# Nanobody mutations at the β-sheet surface of an OmpA-like domain

A site built mainly from β-strands poses a mixed chemical problem: a binder has to cover hydrophobic side chains, satisfy exposed backbone groups and accommodate the charges around them. The target here, an OmpA-like domain-containing protein from Alphaproteobacteria, presents such a site to a nanobody.

Target sequence: MSYMALFAAGSPQLIGDGQVKAAANAFLGKSCNGICRGEWPGQVFVMTHTDSVEASRNGMALSRMRAQSVKRMLVEMGVPEDRVVTLTFTDQKPLAKNAPAETNRRVEISFQVPRN

Starting nanobody: EVQLQASGGGLVQPGGSLRLSCAASGIVSSIKWTSWYRQAPGKQREVVATIMSSGSAGYQDSVEGRFTISRDMAKNTVYLQMNSLKPEDTAVYFCNAQLRSGYGRSYWGQGTQVTVSS

Predicted starting complex, target first:
């Protein structure tokens, strides 16, 4: 399962928090995609990115602030802090080759499946 | 199915460097991303770095600037270059491959010990 939300330019502020709230609810077993057995047993990755302008400045610091903002939101909704893992991406990789810069100012939230 | 072989661990002094390798075999085109995890004695396993199939690399704060994750597409191998090593980096390091499948299955390599000690 994965979720994606966008940030305002140069800011750790989410444009909308609906996807982050959906991720928290899915983790806690309040909504699911048909494999719902309560709280997710693994970790949730919070992977934050910047656009190219942000990356050329102090993008690592910004990406880190974005990750902490999303992590705080998940924890406030009840996701255990020790299951939220933040990863800050140092290289800008656009979602698509000519996608608008705003689509690269994003967080991707993905559930890690436990070991098989 | 994917098989992973991790190697490159060892004993090193503080400030030293090591390079870990994670060789993938099997259906490697199914890998969405590869991560390095570590587990210190008595602690939970934690991710330290991830490289996506696009080549984009992301890091946990505690290793950012010191560790570099990279890949060699021809060898299907992911590397973790660890510089400026500290005693707190001592752990067993594992690689993990997350698959593209709708259920999001993943596979683990066996661990390789890294010890940072004078």
């Amino acid at each position: 399962m994965s979720y994606m939300a966008l940030f305002a330019a140069g800011s750790p502020q989410l444009i909308g928090d609906g996807q982050v709230k959906a991720a928290a609810n899915a983790f806690l077993g309040k909504s699911c995609n048909g494999i719902c057995r309560g709280e997710w047993p693994g970790q949730v990755f919070v992977m934050t990115h910047t656009d190219s302008v942000e990356a050329s400045r102090n993008g690592m610091a910004l990406s880190r602030m974005r990750a902490q903002s999303v992590k705080r939101m998940l924890v406030e909704m009840g996701v255990p802090e020790d299951r939220v893992v933040t990863l800050t991406f140092t290289d800008q990789k656009p979602l698509a080759k000519n996608a608008p810069a705003e689509t690269n100012r994003r967080v991707e939230i993905s559930f890690q499946v436990p070991r098989n | 199915e994917v098989q992973l072989q991790a190697s490159g661990g060892g004993l090193v002094q503080p400030g030293g460097s090591l390079r870990l390798s994670c060789a993938a075999s099997g259906i490697v085109s199914s890998i969405k991303w590869t991560s390095w995890y570590r587990q210190a004695p008595g602690k939970q396993r934690e991710v330290v770095a991830t490289i996506m199939s696009s080549g984009s690399a992301g890091y946990q704060d505690s290793v950012e600037g010191r560790f570099t994750i990279s890949r060699d597409m021809a060898k299907n191998t992911v590397y973790l270059q660890m510089n400026s090593l500290k005693p707190e980096d001592t752990a067993v390091y594992f690689c993990n491959a997350q698959l593209r499948s709708g259920y999001g299955r993943s596979y683990w390599g066996q661990g390789t010990q890294v010890t940072v000690s004078s």

All structures and binding outcomes are computational predictions, and none has been measured. Residues are numbered sequentially along each chain, not by an antibody scheme.

In the starting model, the backbones of binder A57 and Y59, in the CDR2 loop, pair with target T90 and T88. Binder Y37, V47 and M52 cover a hydrophobic patch comprising target F45, V85, L87 and F89. Binder D61 and E64 form salt bridges with target R64, while CDR3 hydrogen-bonds to target Q112. Every mutation is in the binder, and each variant is built on and compared with the reference, the best design so far.

## 1. S56E and G58I

Combining S56E and G58I in CDR2 gives much lower predicted affinity. In the reference, S56 rests against target F89 and K93 and hydrogen-bonds to the target D91 backbone, while G58 grazes target L87 to F89. The variant has no reliably modelled binding mode, so its contacts are unknown. Either larger side chain could crowd the paired backbones.

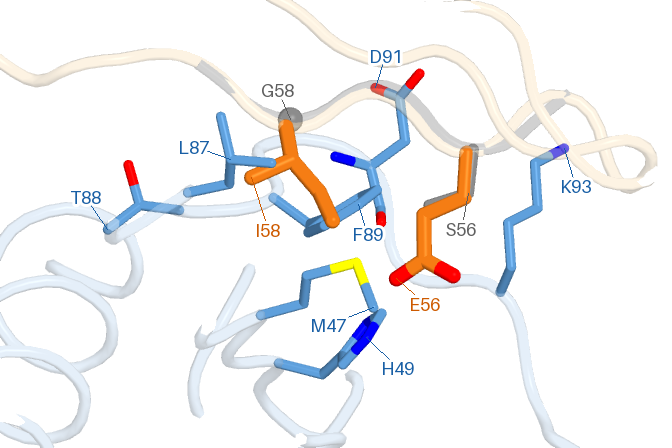
S56E and G58I are overlaid on the reference pose near target L87, F89, D91 and K93, with old side chains gray, new ones orange and target residues blue. Each close-up shows one of several predicted models, with close polar atoms joined by dashes; the text follows the consensus of the predictions, so the two can differ.

## 2. R105Q

The CDR3 mutation R105Q leaves predicted affinity essentially unchanged. Neither arginine nor glutamine keeps a persistent contact with the target, which probably explains why removing the charge matters little. The starting design remains the reference.

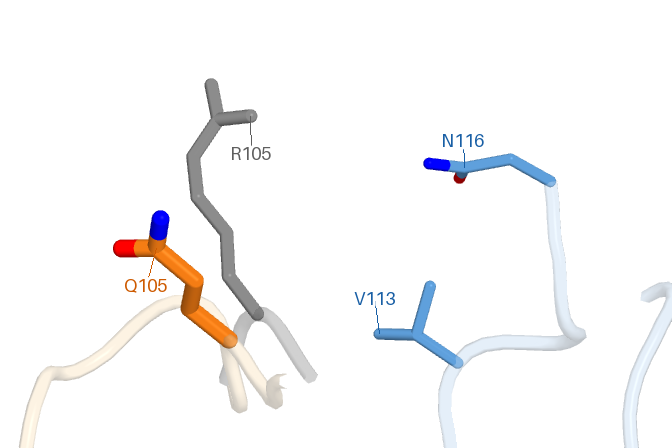
R105Q is shown with target V113 and N116.

## 3. A57T and Q98R

Predicted affinity is far lower with A57T in CDR2 and Q98R in CDR3. The original residues supply backbone pairing with target T90 and a hydrogen bond to target Q112, respectively, whereas the variant cannot be placed with confidence. Branched threonine may distort the pairing, or arginine may overreach glutamine's partner, but the effects cannot be separated.

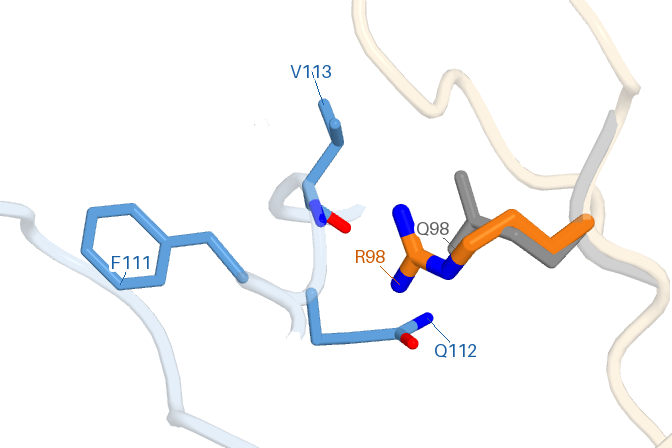
Q98R is superimposed on the reference pose beside target F111, Q112 and V113.

## 4. S54Q, A57N and S106L

Together, S54Q and A57N in CDR2 and S106L in CDR3 lower predicted affinity sharply. Both serines are peripheral in the reference, with S54 brushing target K93 and S106 brushing target Q112 and V113. The new contacts are uncertain. Replacing the backbone-paired A57 is a plausible cause, although all three mutations add bulk.

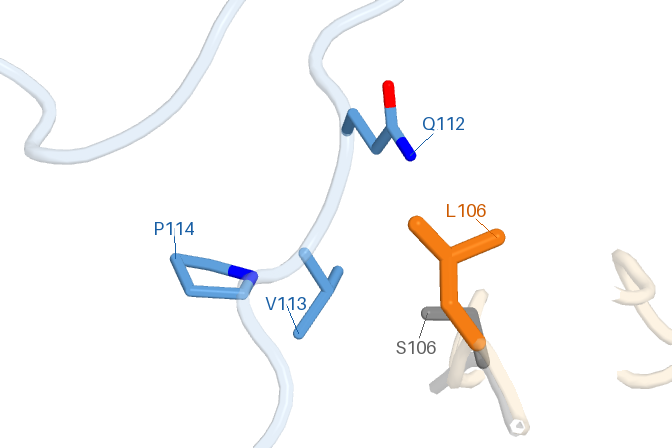
S106L appears with target Q112, V113 and P114.

## 5. W33L

With W33L in CDR1, predicted affinity stays about the same, and the mutation is not kept. Tryptophan lies against target M47 and S110, while the smaller leucine makes no lasting contact. The indole's packing therefore seems to contribute little net benefit.

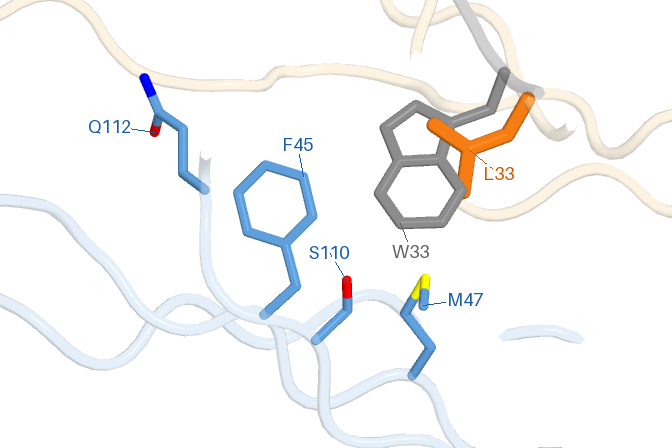
W33L is shown with target F45, M47, S110 and Q112.

## 6. S56H and G104D

The variant carrying S56H in CDR2 and G104D in CDR3 has lower predicted affinity. Its placement on the target is unresolved. Histidine may fit poorly where serine sits among target F89, D91 and K93. Alternatively, aspartate may restrict the loop or bring unwanted charge near target V113, which glycine only skims.

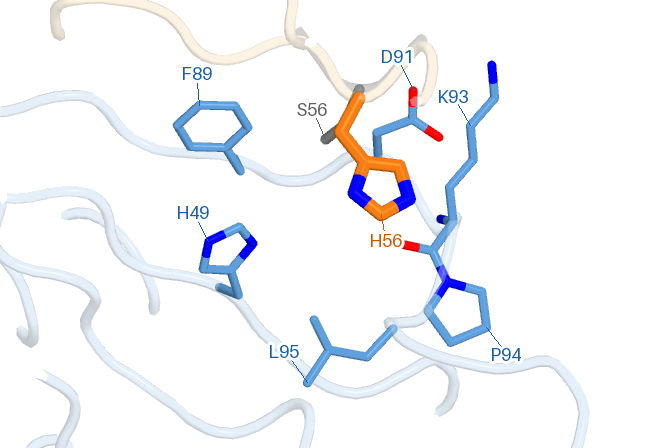
S56H appears with target residues including H49, F89, D91 and K93.

## 7. A57I

A57I alone makes predicted affinity much lower. Alanine's backbone bonds to target T90, and no dependable complex emerges with isoleucine. Since isoleucine offers the same backbone groups, its bulk probably prevents the close approach that pairing requires. A need for a small side chain also fits the earlier variants containing threonine and asparagine here.

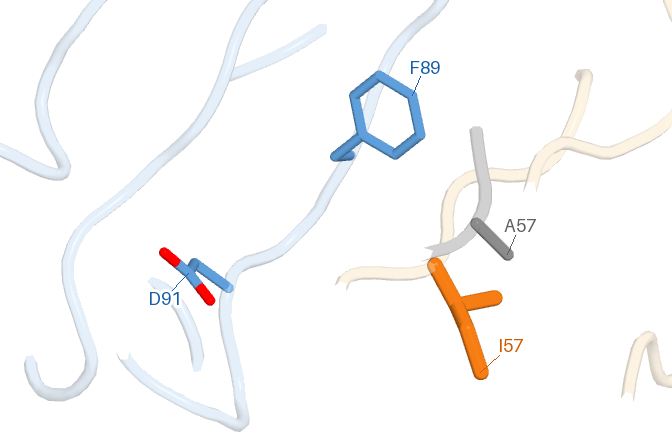
A57I is shown beside target F89 and D91.

## 8. S56Y

A large drop in predicted affinity follows the single mutation S56Y. Serine's fit against target F89 and K93 and its bond to target D91 give way to an ill-defined interface. Tyrosine retains a hydroxyl but holds it much farther from the backbone, suggesting that size and reach matter at this CDR2 position.

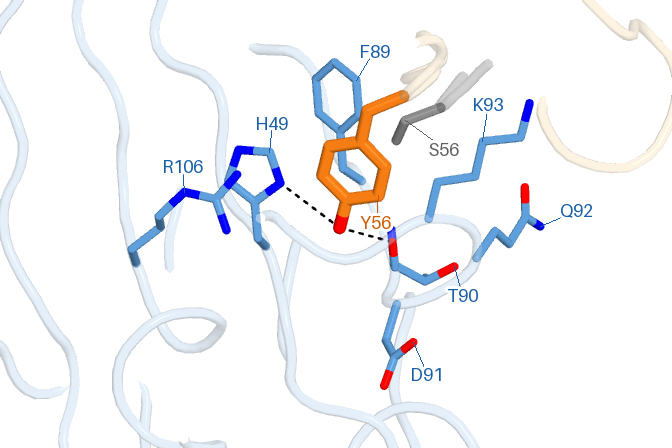
S56Y is drawn with target residues including H49, F89, D91 and K93.

## 9. S56M and Y103W

Pairing S56M in CDR2 with Y103W in CDR3 yields far lower predicted affinity. The new contacts cannot be assigned reliably. Y103 has only a glancing contact with target V113, so methionine, which is longer than serine and lacks its hydroxyl, is the likelier cause, though it is not tested alone.

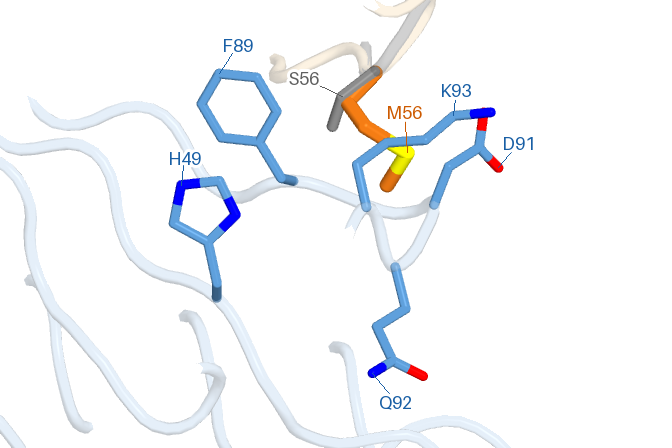
S56M is overlaid on the reference pose near target H49, F89, D91 and K93.

## 10. W33F, T34M and A57T

Predicted affinity is lower when the CDR1 mutations W33F and T34M accompany A57T in CDR2. In the reference, W33 touches target M47 and S110, T34 has no stable partner, and A57 pairs with target T90. The variant's geometry is uncertain. Given the tolerance of W33L and the cost of A57I, suspicion falls mainly on threonine.

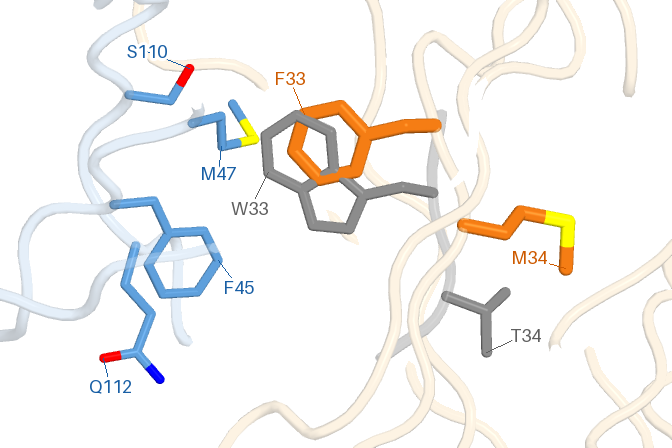
W33F and T34M are shown with target F45, M47, S110 and Q112.

## 11. W33R

W33R gives higher predicted affinity, and this variant replaces the starting design as the reference. Where tryptophan leans on target M47 and S110, arginine lies against target F45 and hydrogen-bonds to target S110. Its long aliphatic stem and polar tip appear to suit a surface that mixes aromatic and hydroxyl groups. Leucine has neither that reach nor a side-chain donor, consistent with its lack of benefit.

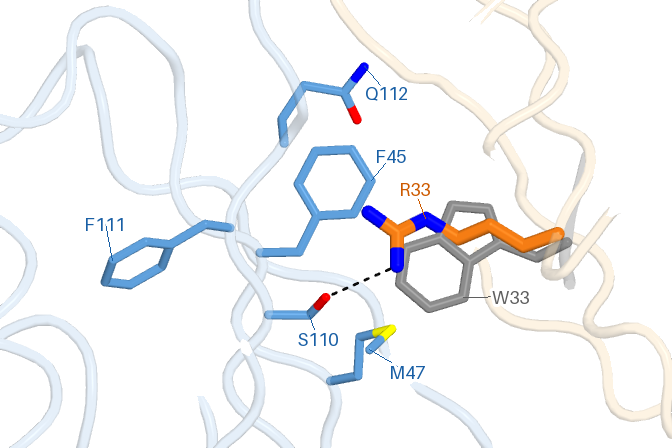
W33R appears with target residues including F45, M47, S110 and Q112.

## 12. G55Q, Y59F and S106R

Adding G55Q and Y59F in CDR2 and S106R in CDR3 results in much lower predicted affinity. In the reference, Y59 bonds through its backbone to target T88, G55 grazes target K93, and S106 lightly meets target Q112, V113 and N116. No trustworthy arrangement is found for the variant. Phenylalanine can make the same backbone bonds, so lost glycine flexibility or arginine's bulk and charge seem likelier explanations.

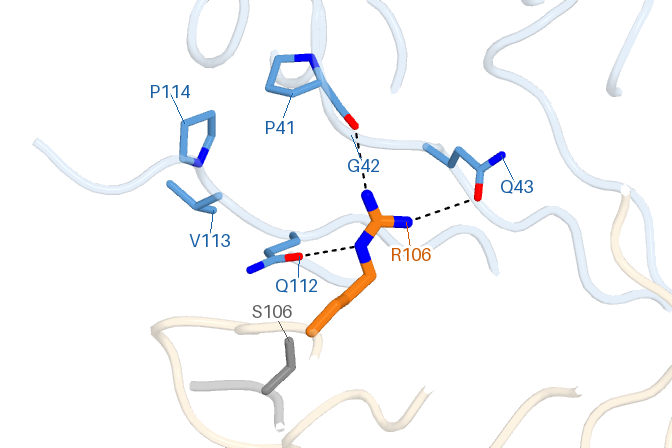
S106R is shown with target residues including Q43, Q112, V113 and P114.

## 13. G58I and S106V

Predicted affinity falls steeply with G58I in CDR2 and S106V in CDR3. The original contacts are faint, near target L87 to F89 and around target V113 respectively, and the new ones are undetermined, so contacts alone do not explain the loss. Both variants containing G58I fare poorly, which suggests limited room beside the target strand.

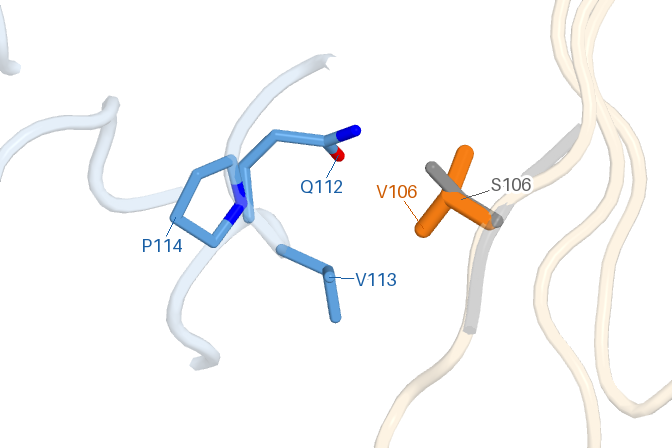
S106V is superimposed on the reference pose with target Q112, V113 and P114.

## 14. S56G, Y59H and Y103Q

The combination of S56G and Y59H in CDR2 with Y103Q in CDR3 has far lower predicted affinity. Its binding mode is unclear. Glycine removes the side chain of a residue that touches target F89 and bonds to target D91, so smallness alone may not suffice at position 56. Histidine near target T88, or loss of tyrosine's light contact with target W40 and V113, could also contribute.

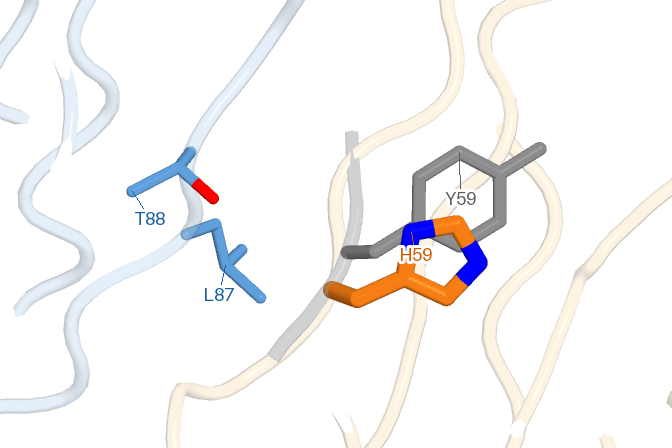
Y59H is drawn beside target L87 and T88.

## 15. K32F and Y59F

With K32F in CDR1 and Y59F in CDR2, predicted affinity is higher, and both join W33R in the reference. F59 preserves the backbone bonding to target T88, so the tyrosine hydroxyl appears dispensable. Neither lysine nor phenylalanine at position 32 engages the target consistently. Elsewhere, binder N96 regains a hydrogen bond to target Q112, and binder Q98 gains one to the target F111 backbone. The benefit may be indirect and cannot be assigned to either mutation.

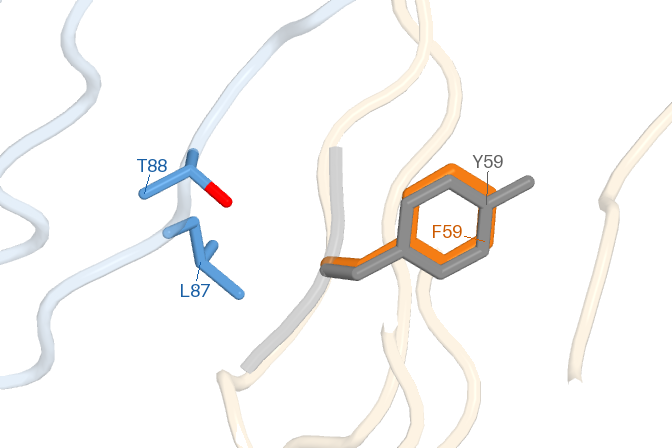
Y59F is shown with target L87 and T88.

## 16. A57P, G58K and Y103K

Introducing A57P and G58K in CDR2 with Y103K in CDR3 makes predicted affinity much lower. In the current reference, the A57 backbone bonds to target D91, while G58 and Y103 make only marginal contacts. The variant does not settle into a credible complex. Proline removes a backbone NH and constrains the chain, and K58 adds bulk beside it, so either could disturb the strand pairing.

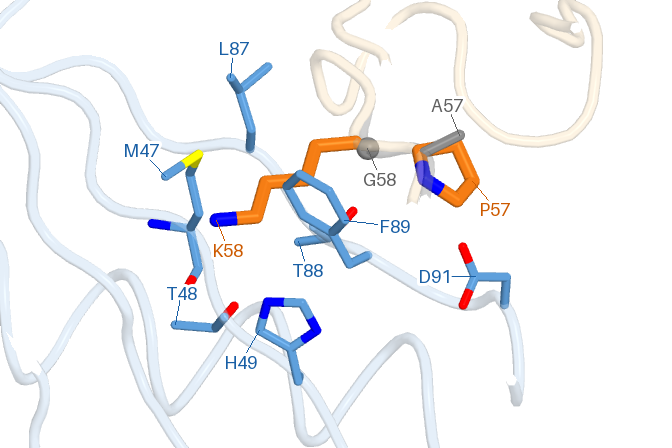
A57P and G58K are overlaid on the reference pose near target M47, H49, L87, F89 and D91.

## 17. S30R, T50V and Y103R

S30R in CDR1, T50V in CDR2 and Y103R in CDR3 together give higher predicted affinity and are carried forward. V50 keeps threonine's contacts with target L87 and F89 and also reaches target F45, while binder M52 gains contact with target M47. Position 30 still has no steady partner, and R103 merely skims target V113. Exchanging a hydroxyl for a methyl group against the hydrophobic patch is the most direct explanation, but no variant isolates it.

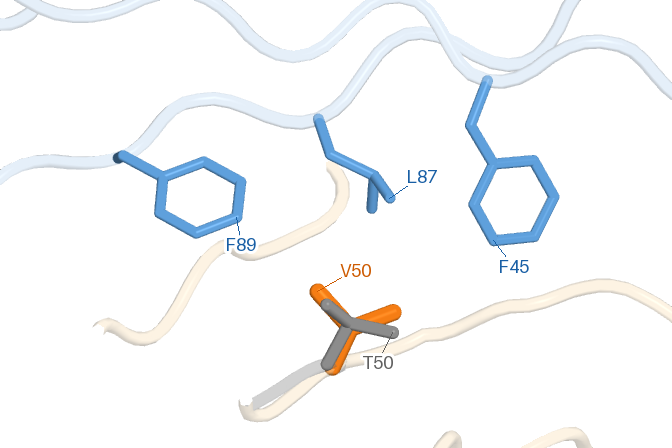
T50V appears with target F45, L87 and F89.

## 18. M52I and Q98W

Predicted affinity is far lower for M52I in CDR2 with Q98W in CDR3, and neither is kept. In the reference, M52 spans target M47 and F89, and Q98 hydrogen-bonds to target Q112 and the backbones of target F111 and V113. The variant's contacts cannot be established. Tryptophan is unlikely to reproduce that polar network, and branched isoleucine may lack methionine's reach.

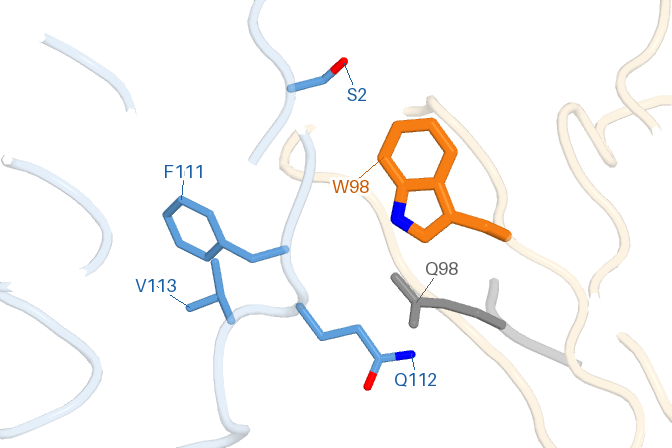
Q98W is shown with target S2, F111, Q112 and V113.

## The final design

Variant 17 is the best design overall. It carries S30R, K32F, W33R, T50V, Y59F and Y103R, and its predicted affinity is much higher than that of the starting nanobody. Confidence in its modelled interface is moderate.

Final sequence: EVQLQASGGGLVQPGGSLRLSCAASGIVSRIFRTSWYRQAPGKQREVVAVIMSSGSAGFQDSVEGRFTISRDMAKNTVYLQMNSLKPEDTAVYFCNAQLRSGRGRSYWGQGTQVTVSS

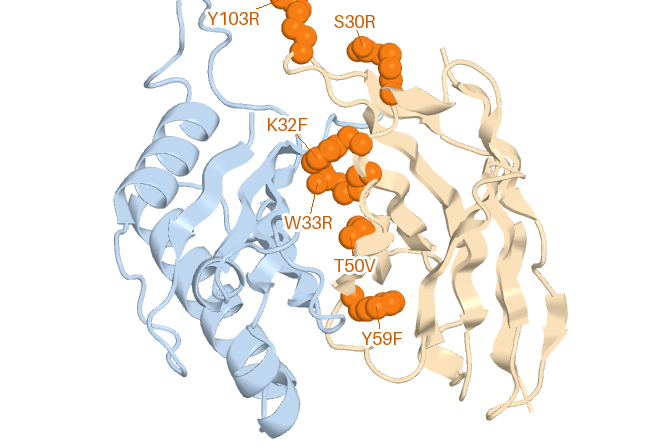
The final complex shows the target in pale blue and the binder in pale orange, with side chains that differ from the start as orange spheres.

## What this target wants from a binder

The predictions favor a compact CDR2 segment whose backbone bonds to the target between T88 and D91. At binder positions 56 to 58, that means serine, alanine and glycine. Every variant altering this segment has lower predicted affinity, although only S56Y and A57I are tested alone. Binder position 59 accommodates tyrosine or phenylalanine.

Beside this segment, the favored design covers target F45, M47, V85, L87 and F89 with nonpolar side chains from binder V47, V50 and M52. At binder position 33, the predictions prefer arginine, the only improvement isolated by a single mutation. In the final model it rests on target F45 and hydrogen-bonds to target S110 and Q112. That model also retains amides at binder N96 and Q98 for the region around target Q112, and an acid at binder D61 for target R64, though their individual contributions are untested.

The clearest thing to avoid is added bulk at binder positions 56 to 58. Replacing binder Q98 or enlarging binder S106 also accompanies large predicted losses, but always alongside other mutations. Binder positions 30, 32, 103 and 105 make little or no contact with the target and appear to allow more freedom.